Reading replacements in a nanobody against exo-alpha-sialidase

The target is an exo-alpha-sialidase, or possibly one domain of it, from a Planctomycetaceae bacterium: MNGPSIAGHATQVAVAWFTRPESRDPQVRLARSQDAGEHFGQVVTIDQERPLGRPAVAVLSDGSAFVCWLRRAAGHSELCAARVVEEGRIATQWTLATVSAGRASGFPRVTADGLAAIVCWTNGNAPDSTVRAVRVSFAR

The starting nanobody, numbered sequentially along the chain: EVQLQASGGGLVQAGGSLRLSCAASRSISTASTNGWYRQAPGKQRELVASISSDGWTFYPDSVKGRFAISRDNAENTVYLQMNSLKPEDTAVYYCNTQWGGFRSFWGQGTQVTVSS

Computed backbone of the complex, before any changes:
Amino acid sequence: MNGPSIAGHATQVAVAWFTRPESRDPQVRLARSQDAGEHFGQVVTIDQERPLGRPAVAVLSDGSAFVCWLRRAAGHSELCAARVVEEGRIATQWTLATVSAGRASGFPRVTADGLAAIVCWTNGNAPDSTVRAVRVSFAR
Amino acid sequence: EVQLQASGGGLVQAGGSLRLSCAASRSISTASTNGWYRQAPGKQRELVASISSDGWTFYPDSVKGRFAISRDNAENTVYLQMNSLKPEDTAVYYCNTQWGGFRSFWGQGTQVTVSS
């Protein structure tokens, strides 16, 4: 369940993944392509402060990437998100929700609707886990 | 470290408005994101508004068009204008400031109660 996530919009492609590099610190990373996956640009480290992983990514209509993933916190997990814009810059980062600490909790998925992201995740423990969803709209 | 003081909550009738303020003990001009969150009894804390350092705002659909976040860097204060309030907006509201690396700072909550 910690495999990469991929999304595209037109010729823009984004891949997000969870990794443990040589330094033992787990990370969530992102790479983007502007040529439909022929070439990927620089790798962006989204989170290196002990993420739990399970990244999901969408590409918004302006070409930006919306990434969400899980992070450990005291007594619970946090559903984190970031919007990554041109040149790999993280323009926004925030916590969308707290998620209960359970192995059935926090399987985020995301899709784009123009300049909005629709994020869903599981919450709670089997057999009583639930699916939660939020649509987040971006405006200038 | 920064200390955040949220204020402006209270009791209001449905359809009414409130303006929340979050005063920071130091400059927030370099913060990557400022946000307002809420938690109703028995529910998870959830985002209701955020504003990025370059001025982009983000809202879940449940409040879009009704809530507006703004930031005054000169006063080190973040505001949440809440209009057309509904009973389901009843919650404790918390402000949050984040710097890079997800270093998060939370204010104490302020209660908002919307009566029908």
């Amino acid at each position: 369940m910690n495999g990469p996530s991929i999304a595209g919009h037109a010729t823009q492609v984004a891949v997000a993944w969870f990794t443990r590099p040589e330094s033992r610190d787990p990370q969530v990373r992102l790479a983007r392509s502007q040529d439909a996956g022929e070439h990927f640009g620089q790798v962006v480290t989204i989170d290196q402060e002990r993420p739990l992983g399970r990244p999901a990514v969408a590409v918004l209509s302006d070409g930006s990437a919306f990434v969400c993933w899980l992070r450990r916190a005291a007594g619970h997990s946090e559903l984190c998100a970031a919007r990554v814009v041109e040149e790999g810059r993280i323009a926004t980062q925030w916590t969308l929700a707290t998620v209960s600490a359970g192995r059935a909790s926090g399987f985020p998925r995301v899709t784009a609707d123009g300049l909005a992201a629709i994020v869903c995740w599981t919450n709670g423990n089997a057999p009583d886990s639930t699916v939660r969803a939020v649509r987040v709209s971006f405006a200038r | 470290e920064v200390q955040l003081q949220a204020s402006g909550g209270g009791l209001v009738q449905a359809g009414g408005s409130l303006r929340l303020s979050c005063a920071a003990s130091r400059s927030i001009s370099t913060a990557s994101t400022n946000g307002w969150y809420r938690q109703a009894p028995g529910k998870q804390r959830e985002l209701v508004a955020s504003i990025s350092s370059d001025g982009w705002t983000f809202y879940p659909d449940s409040v879009k068009g009704r809530f507006a976040i703004s930031r005054d860097n000169a006063e080190n204060t973040v505001y949440l204008q809440m209009n057309s309030l509904k009973p389901e907006d009843t919650a404790v509201y918390y402000c949050n400031t984040q710097w890079g690396g997800f270093r998060s700072f939370w204010g104490q909550g302020t209660q908002v109660t919307v009566s029908s």

All structures and effects here are a model's predictions, plausible but untested by experiment.

Q: How do p.Phe58Tyr and p.Tyr59Gln affect the starting nanobody, the first incumbent?

A: The mutant is predicted to bind worse and cannot be placed reliably. In CDR2, Phe58 lies against target Trp94, Val136 and Phe138, while Tyr59 bonds backbone to backbone with target Ser137. A hydroxyl at 58 may suit that greasy patch poorly, though either replacement could be responsible.

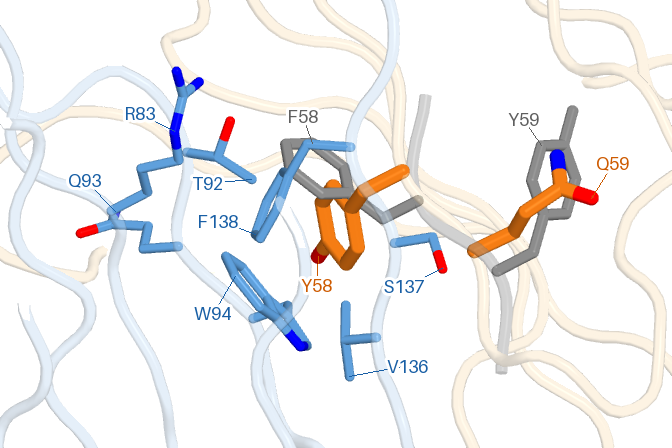
p.Phe58Tyr and p.Tyr59Gln near target Trp94, Ser137 and Phe138, with old side chains gray, new ones orange and target residues blue. In every panel, a dashed line is a polar contact in that particular model; only those that persist from model to model count as bonds in the text.

Q: What about p.Ser32Ile, p.Phe58Leu, p.Gly101Leu and p.Phe102Gly?

A: These are expected to enhance affinity, and the mutant becomes the incumbent. In CDR3, Gly102 gives up phenylalanine's contacts with target Trp69, Arg71 and Gln93, while Leu101 reaches target Asp47, Trp69 and Gln93. Leu58 keeps the greasy patch, and Ile32 in CDR1 loses serine's hydrogen bond to target Gln93. Shifting the CDR3 bulk may help, but no replacement is isolated.

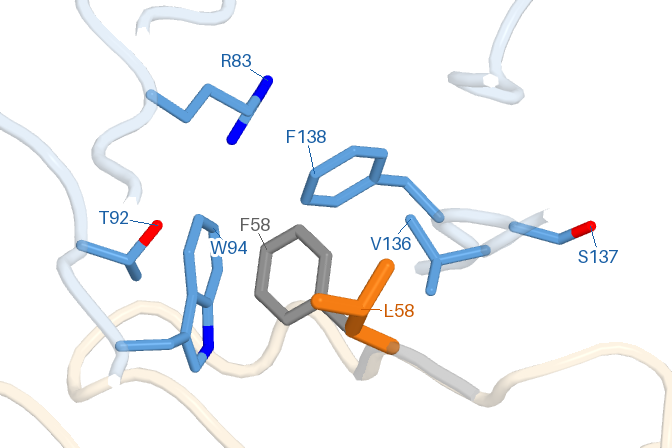
p.Phe58Leu beside target Trp94, Val136 and Phe138.

Q: What does p.Ser104Gln do?

A: Predicted binding is about the same, so the incumbent stays. Serine has no steady contact, and the longer glutamine only grazes target Glu78 and Thr95.

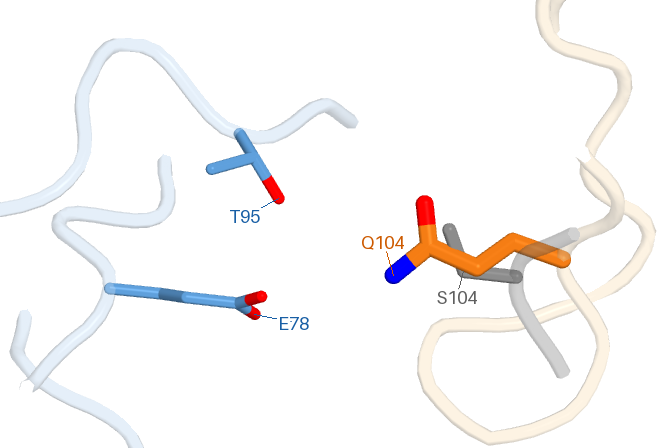
p.Ser104Gln near target Glu78 and Thr95.

Q: And p.Trp56Phe?

A: By the model, this mutant is far less likely to bind, and its position is uncertain. Trp56 in CDR2 spreads across target Arg83, Leu115, Phe138, Ala139 and Arg140. A smaller ring with no polar group probably serves this mixed surface poorly.

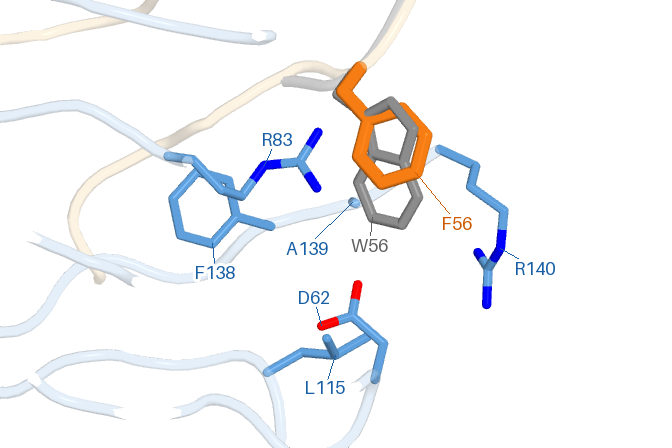
p.Trp56Phe among target Arg83, Phe138 and Arg140.

Q: How does a mutant with p.Ser52Pro, p.Asp54Glu, p.Leu58Ala and p.Gly100Ser compare?

A: It is predicted to bind worse. Glu54 gains a salt bridge to target Arg89, Pro52 still meets target Thr92, and Ser100 contacts nothing steadily. Ala58 retains target Phe138 but loses Trp94, Val136 and Ser137, which may outweigh the bridge.

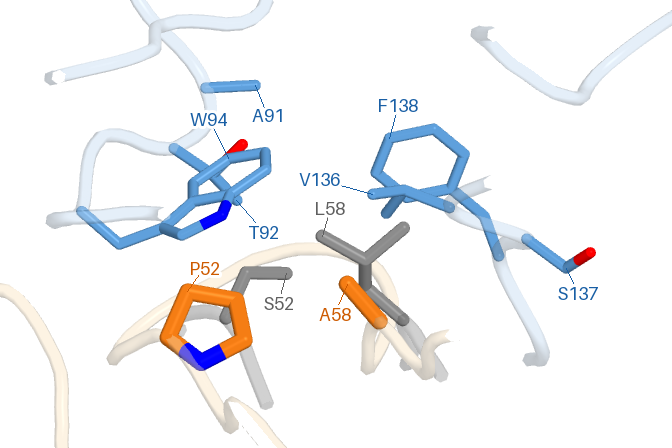
p.Leu58Ala and p.Ser52Pro near target Thr92, Trp94 and Phe138.

Q: What follows from p.Ile32Met, p.Thr57Asp, p.Tyr59Leu and p.Leu101Tyr?

A: The set is expected to reduce affinity. Met32 reaches target Ile90 and Leu59 keeps its backbone bond, but Asp57 loses a hydrogen bond to target Ala139. Tyr101 trades target Asp47 and Trp69 for Gln48 and a backbone bond to Gln93. Either loss might matter.

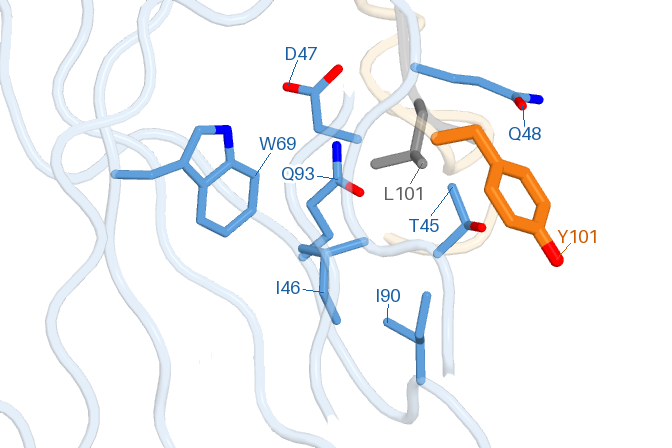
p.Leu101Tyr near target Asp47, Gln48 and Trp69.

Q: What happens with p.Leu58Phe?

A: Predicted binding is much worse, with no dependable placement. Leu58 fits against target Trp94 and Val136 through Phe138. Phenylalanine occupies this patch in the starting design, so its fit seems to depend on the other replacements.

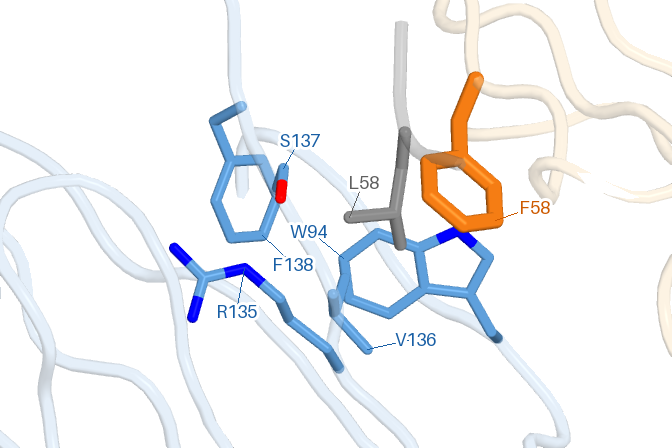
p.Leu58Phe beside target Trp94, Val136 and Phe138.

Q: How do p.Gln98Thr, p.Gly100Gln and p.Gly102Trp fare?

A: They are expected to reduce affinity sharply. Thr98 still meets target Gln93, and Gln100 finds no partner. Trp102 gains broad contact around target Trp69, Arg71 and Trp94, but Leu101 loses target Asp47 and Gln93. The large ring may displace its neighbour.

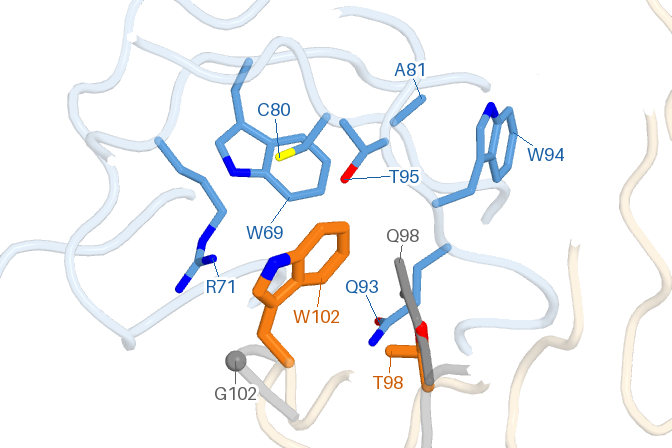
p.Gly102Trp and p.Gln98Thr near target Trp69, Arg71 and Gln93.

Q: Consider p.Ser50Pro, p.Asp54Glu, p.Leu58Pro and p.Leu101Asp. What results?

A: The model finds binding far less likely and settles on no clear arrangement. Ser50, which hydrogen-bonds to target Trp94, and Leu58 both become prolines that could distort the CDR2 strands. Asp101 also puts negative charge where leucine touches target Asp47.

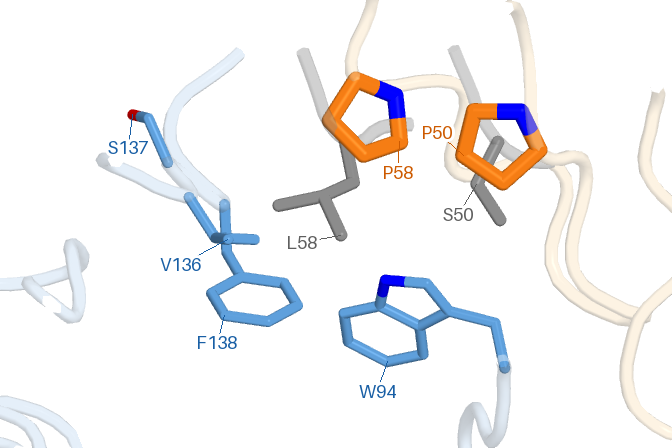
p.Leu58Pro and p.Ser50Pro near target Trp94 and Phe138.

Q: What do p.Thr33Ser and p.Tyr59Arg bring?

A: This mutant is predicted to bind better and takes over as incumbent. Both positions keep their hydrogen bonds, to the backbones of target Gln93 and Ser137 respectively, so their contacts do not explain the gain. Elsewhere, Ile32 settles against target Thr92 and framework Asp61 bonds to target Ser137.

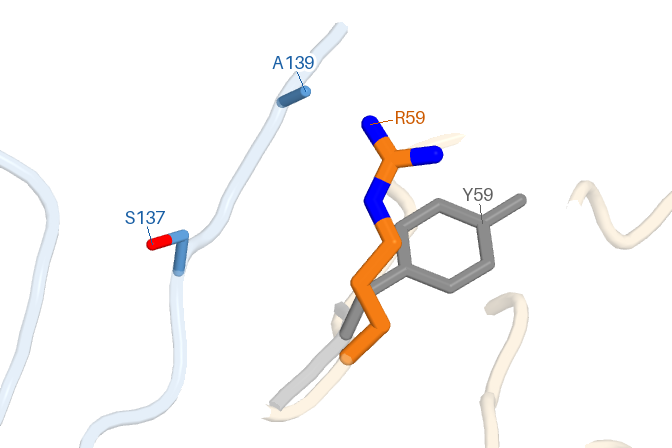
p.Tyr59Arg beside target Ser137 and Ala139.

Q: What is the effect of p.Ser50Leu, p.Gln98Val and p.Ser104Gln?

A: Binding is more likely, by the model, and all are carried forward. Leu50 adds hydrophobic contact with target Trp94, Val98 rests against target Gln93, and Gln104 hydrogen-bonds to target Glu78. The nanobody shifts, losing Thr57's bonds to target Ala139 while Leu101 pairs with target Gln48's backbone. Since Gln104 alone is neutral earlier, any benefit from it probably needs this setting.

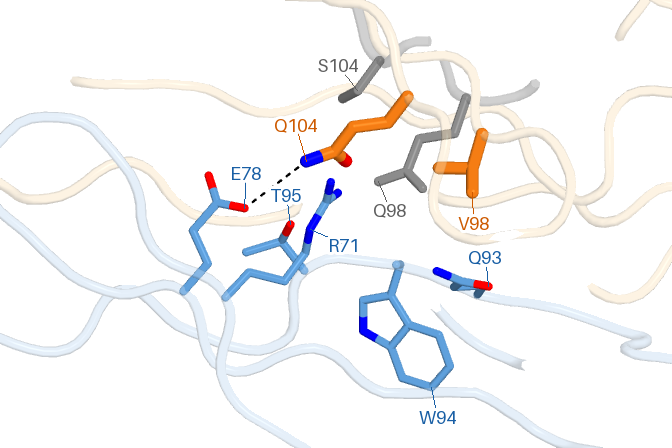
p.Gln98Val and p.Ser104Gln near target Glu78 and Gln93.

Q: How about p.Ser33Arg, p.Leu101Ile and p.Arg103Phe?

A: A large drop in affinity is expected, and no trustworthy complex emerges. Arginine may be too big for Ser33's close hydrogen bonds to target Thr92 and Gln93. Phe103 removes a positive charge beside target Glu49, and isoleucine's branching could disturb Leu101's fit at target Thr45 and Gln48.

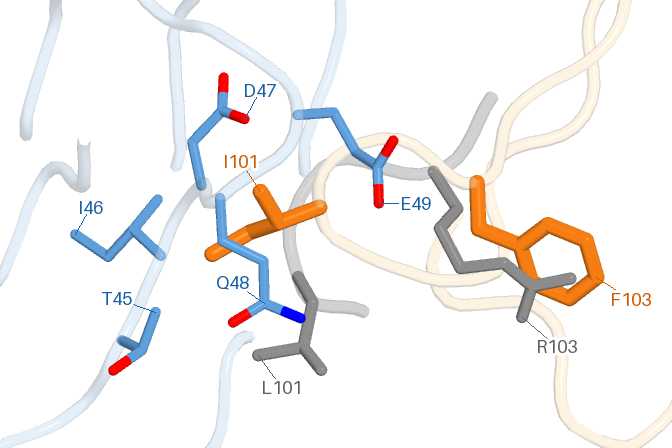
p.Leu101Ile and p.Arg103Phe, laid onto the incumbent's pose, near target Thr45, Gln48 and Glu49.

Q: Where do p.Ile32Ser, p.Asp54Asn, p.Gly55Asp and p.Leu101Asp lead?

A: The mutant is predicted to bind far worse and has no convincing placement. Polar residues replace Ile32, which covers target Ile90, Thr92 and Gln93, and Leu101, near the acidic target Asp47 and Glu49. Asn54 cannot keep aspartate's salt bridge to target Arg89. Any of these might contribute.

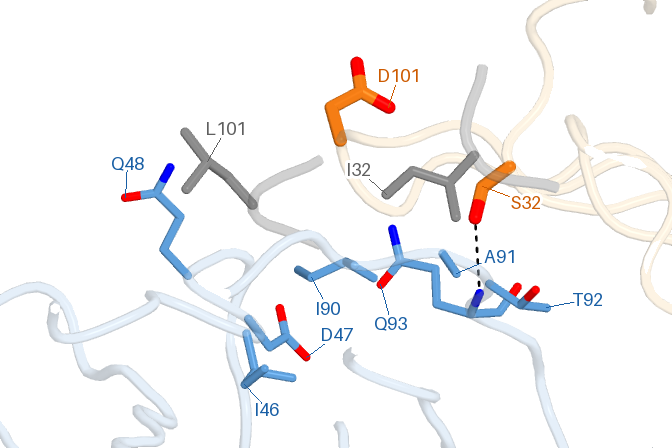
p.Ile32Ser and p.Leu101Asp near target Asp47, Ile90 and Thr92.

Q: What comes of p.Ile32Val and p.Ser52Leu?

A: The pair is expected to reduce affinity. The shorter Val32 keeps target Thr92 but loses Ile90 and Gln93. Leu52 still touches target Thr92, though its bulk may help push the nanobody into a shifted position, where Ser33's bond to that threonine disappears.

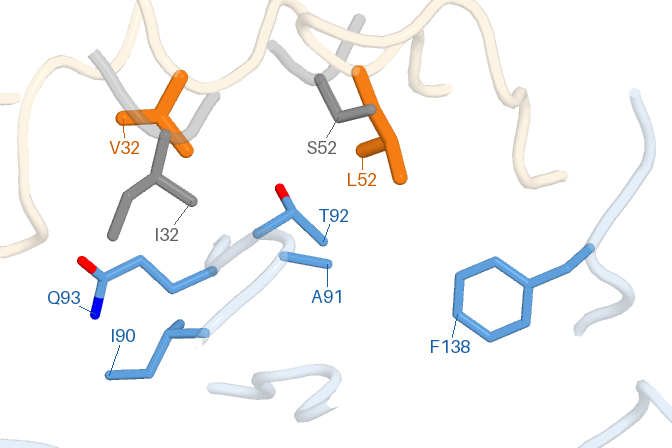
p.Ile32Val and p.Ser52Leu near target Ile90, Thr92 and Gln93.

Q: What does p.Gly100Pro change?

A: The mutant is predicted to bind better and becomes the incumbent. Neither residue steadily touches the target, so proline may act by stiffening CDR3. Gln104 gains contact with target Arg71, while Asp54's salt bridge is lost.

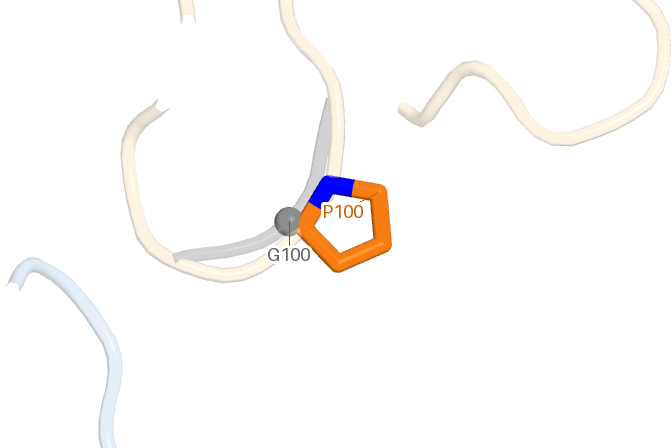
p.Gly100Pro, with no target residue close enough to be drawn.

Q: How do p.Trp56Tyr and p.Leu101Lys compare?

A: Expected affinity hardly moves, and the incumbent remains. Tyr56 keeps target Thr92 and Phe138, exchanging Val136 for a hydrogen bond to Ser137's backbone. That option, which phenylalanine lacks, may offset the smaller ring, though the pose has also shifted since that mutant. Lys101 loses target Thr45 but holds Gln48.

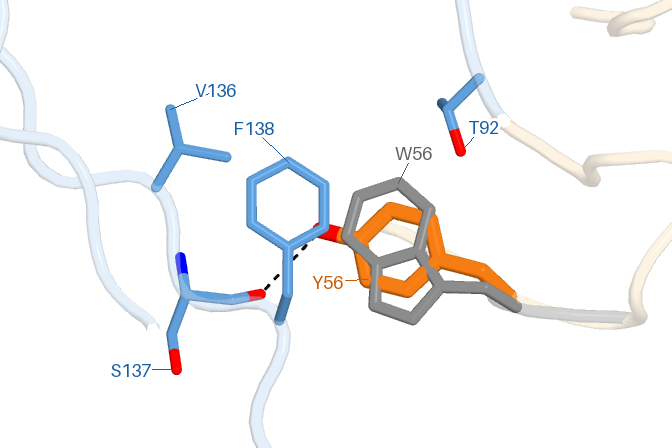
p.Trp56Tyr beside target Thr92, Ser137 and Phe138.

Q: What about p.Leu50Phe with p.Gly102Asp?

A: By the model, binding is much less likely, and the docking is unresolved. Gly102's backbone bonds to target Ile46 and Arg71, perhaps leaving little room for a side chain. Phe50 could also crowd target Trp94, where leucine fits.

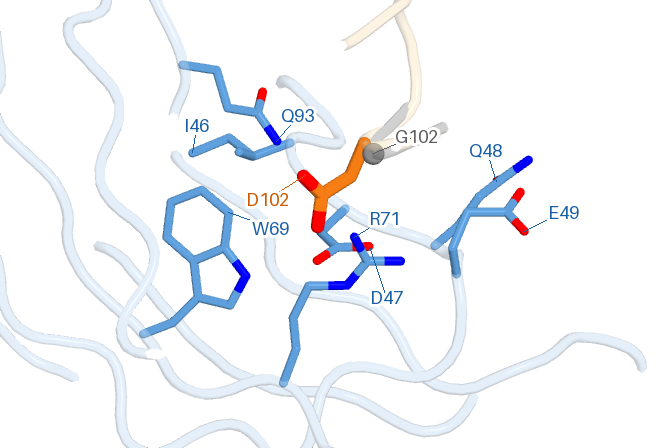
p.Gly102Asp, laid onto the incumbent's pose, near target Ile46 and Arg71.

Q: What does p.Ser52Asp do?

A: Predicted binding is essentially unchanged, so the incumbent stands. Beyond serine's contact with target Thr92, aspartate adds a hydrogen bond there and a salt bridge to target Arg83. However, Ser33 and Trp56 lose their contacts with that threonine, possibly cancelling the gains.

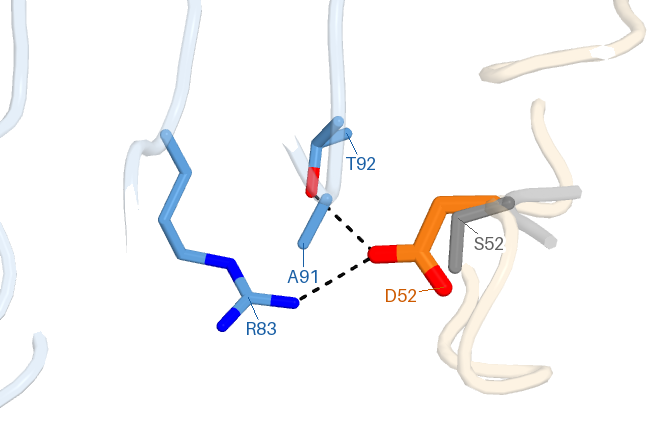
p.Ser52Asp beside target Arg83, Ala91 and Thr92.

The best design is the incumbent reached with p.Gly100Pro, which has a confidently modelled interface and is predicted to bind far better than the start: EVQLQASGGGLVQAGGSLRLSCAASRSISTAISNGWYRQAPGKQRELVALISSDGWTLRPDSVKGRFAISRDNAENTVYLQMNSLKPEDTAVYYCNTVWPLGRQFWGQGTQVTVSS

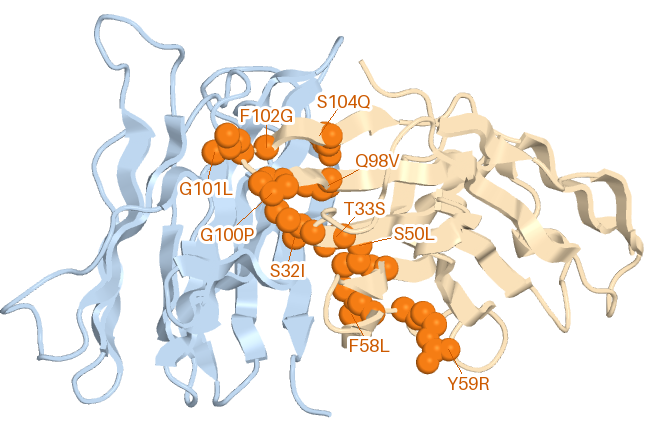
The final complex, with the target pale blue, the nanobody pale orange and side chains that differ from the start as orange spheres.

The predictions favor a binder that follows the target strand from Ile90 to Thr95. Hydrophobic Ile32, Leu50, Leu58 and Val98 cover it, with both leucines against target Trp94, while small Ser33 and framework Tyr37 hydrogen-bond to its backbone. Position 56 suits an aromatic ring with a polar group beside target Phe138.

In CDR3, the predictions favor proline at 100, a long side chain such as leucine at 101, and glycine at 102, with the backbone of the last two pairing with target Gln48 and Ile46. Arg103 and Gln104 meet the acidic target Glu49 and Glu78. They disfavor phenylalanine at 56 or 58 in the settings tried and, less certainly because the replacements come in groups, bulk at 33 or 102, aspartate at 101 or 102, and prolines in CDR2. An added salt bridge does not by itself ensure better predicted binding.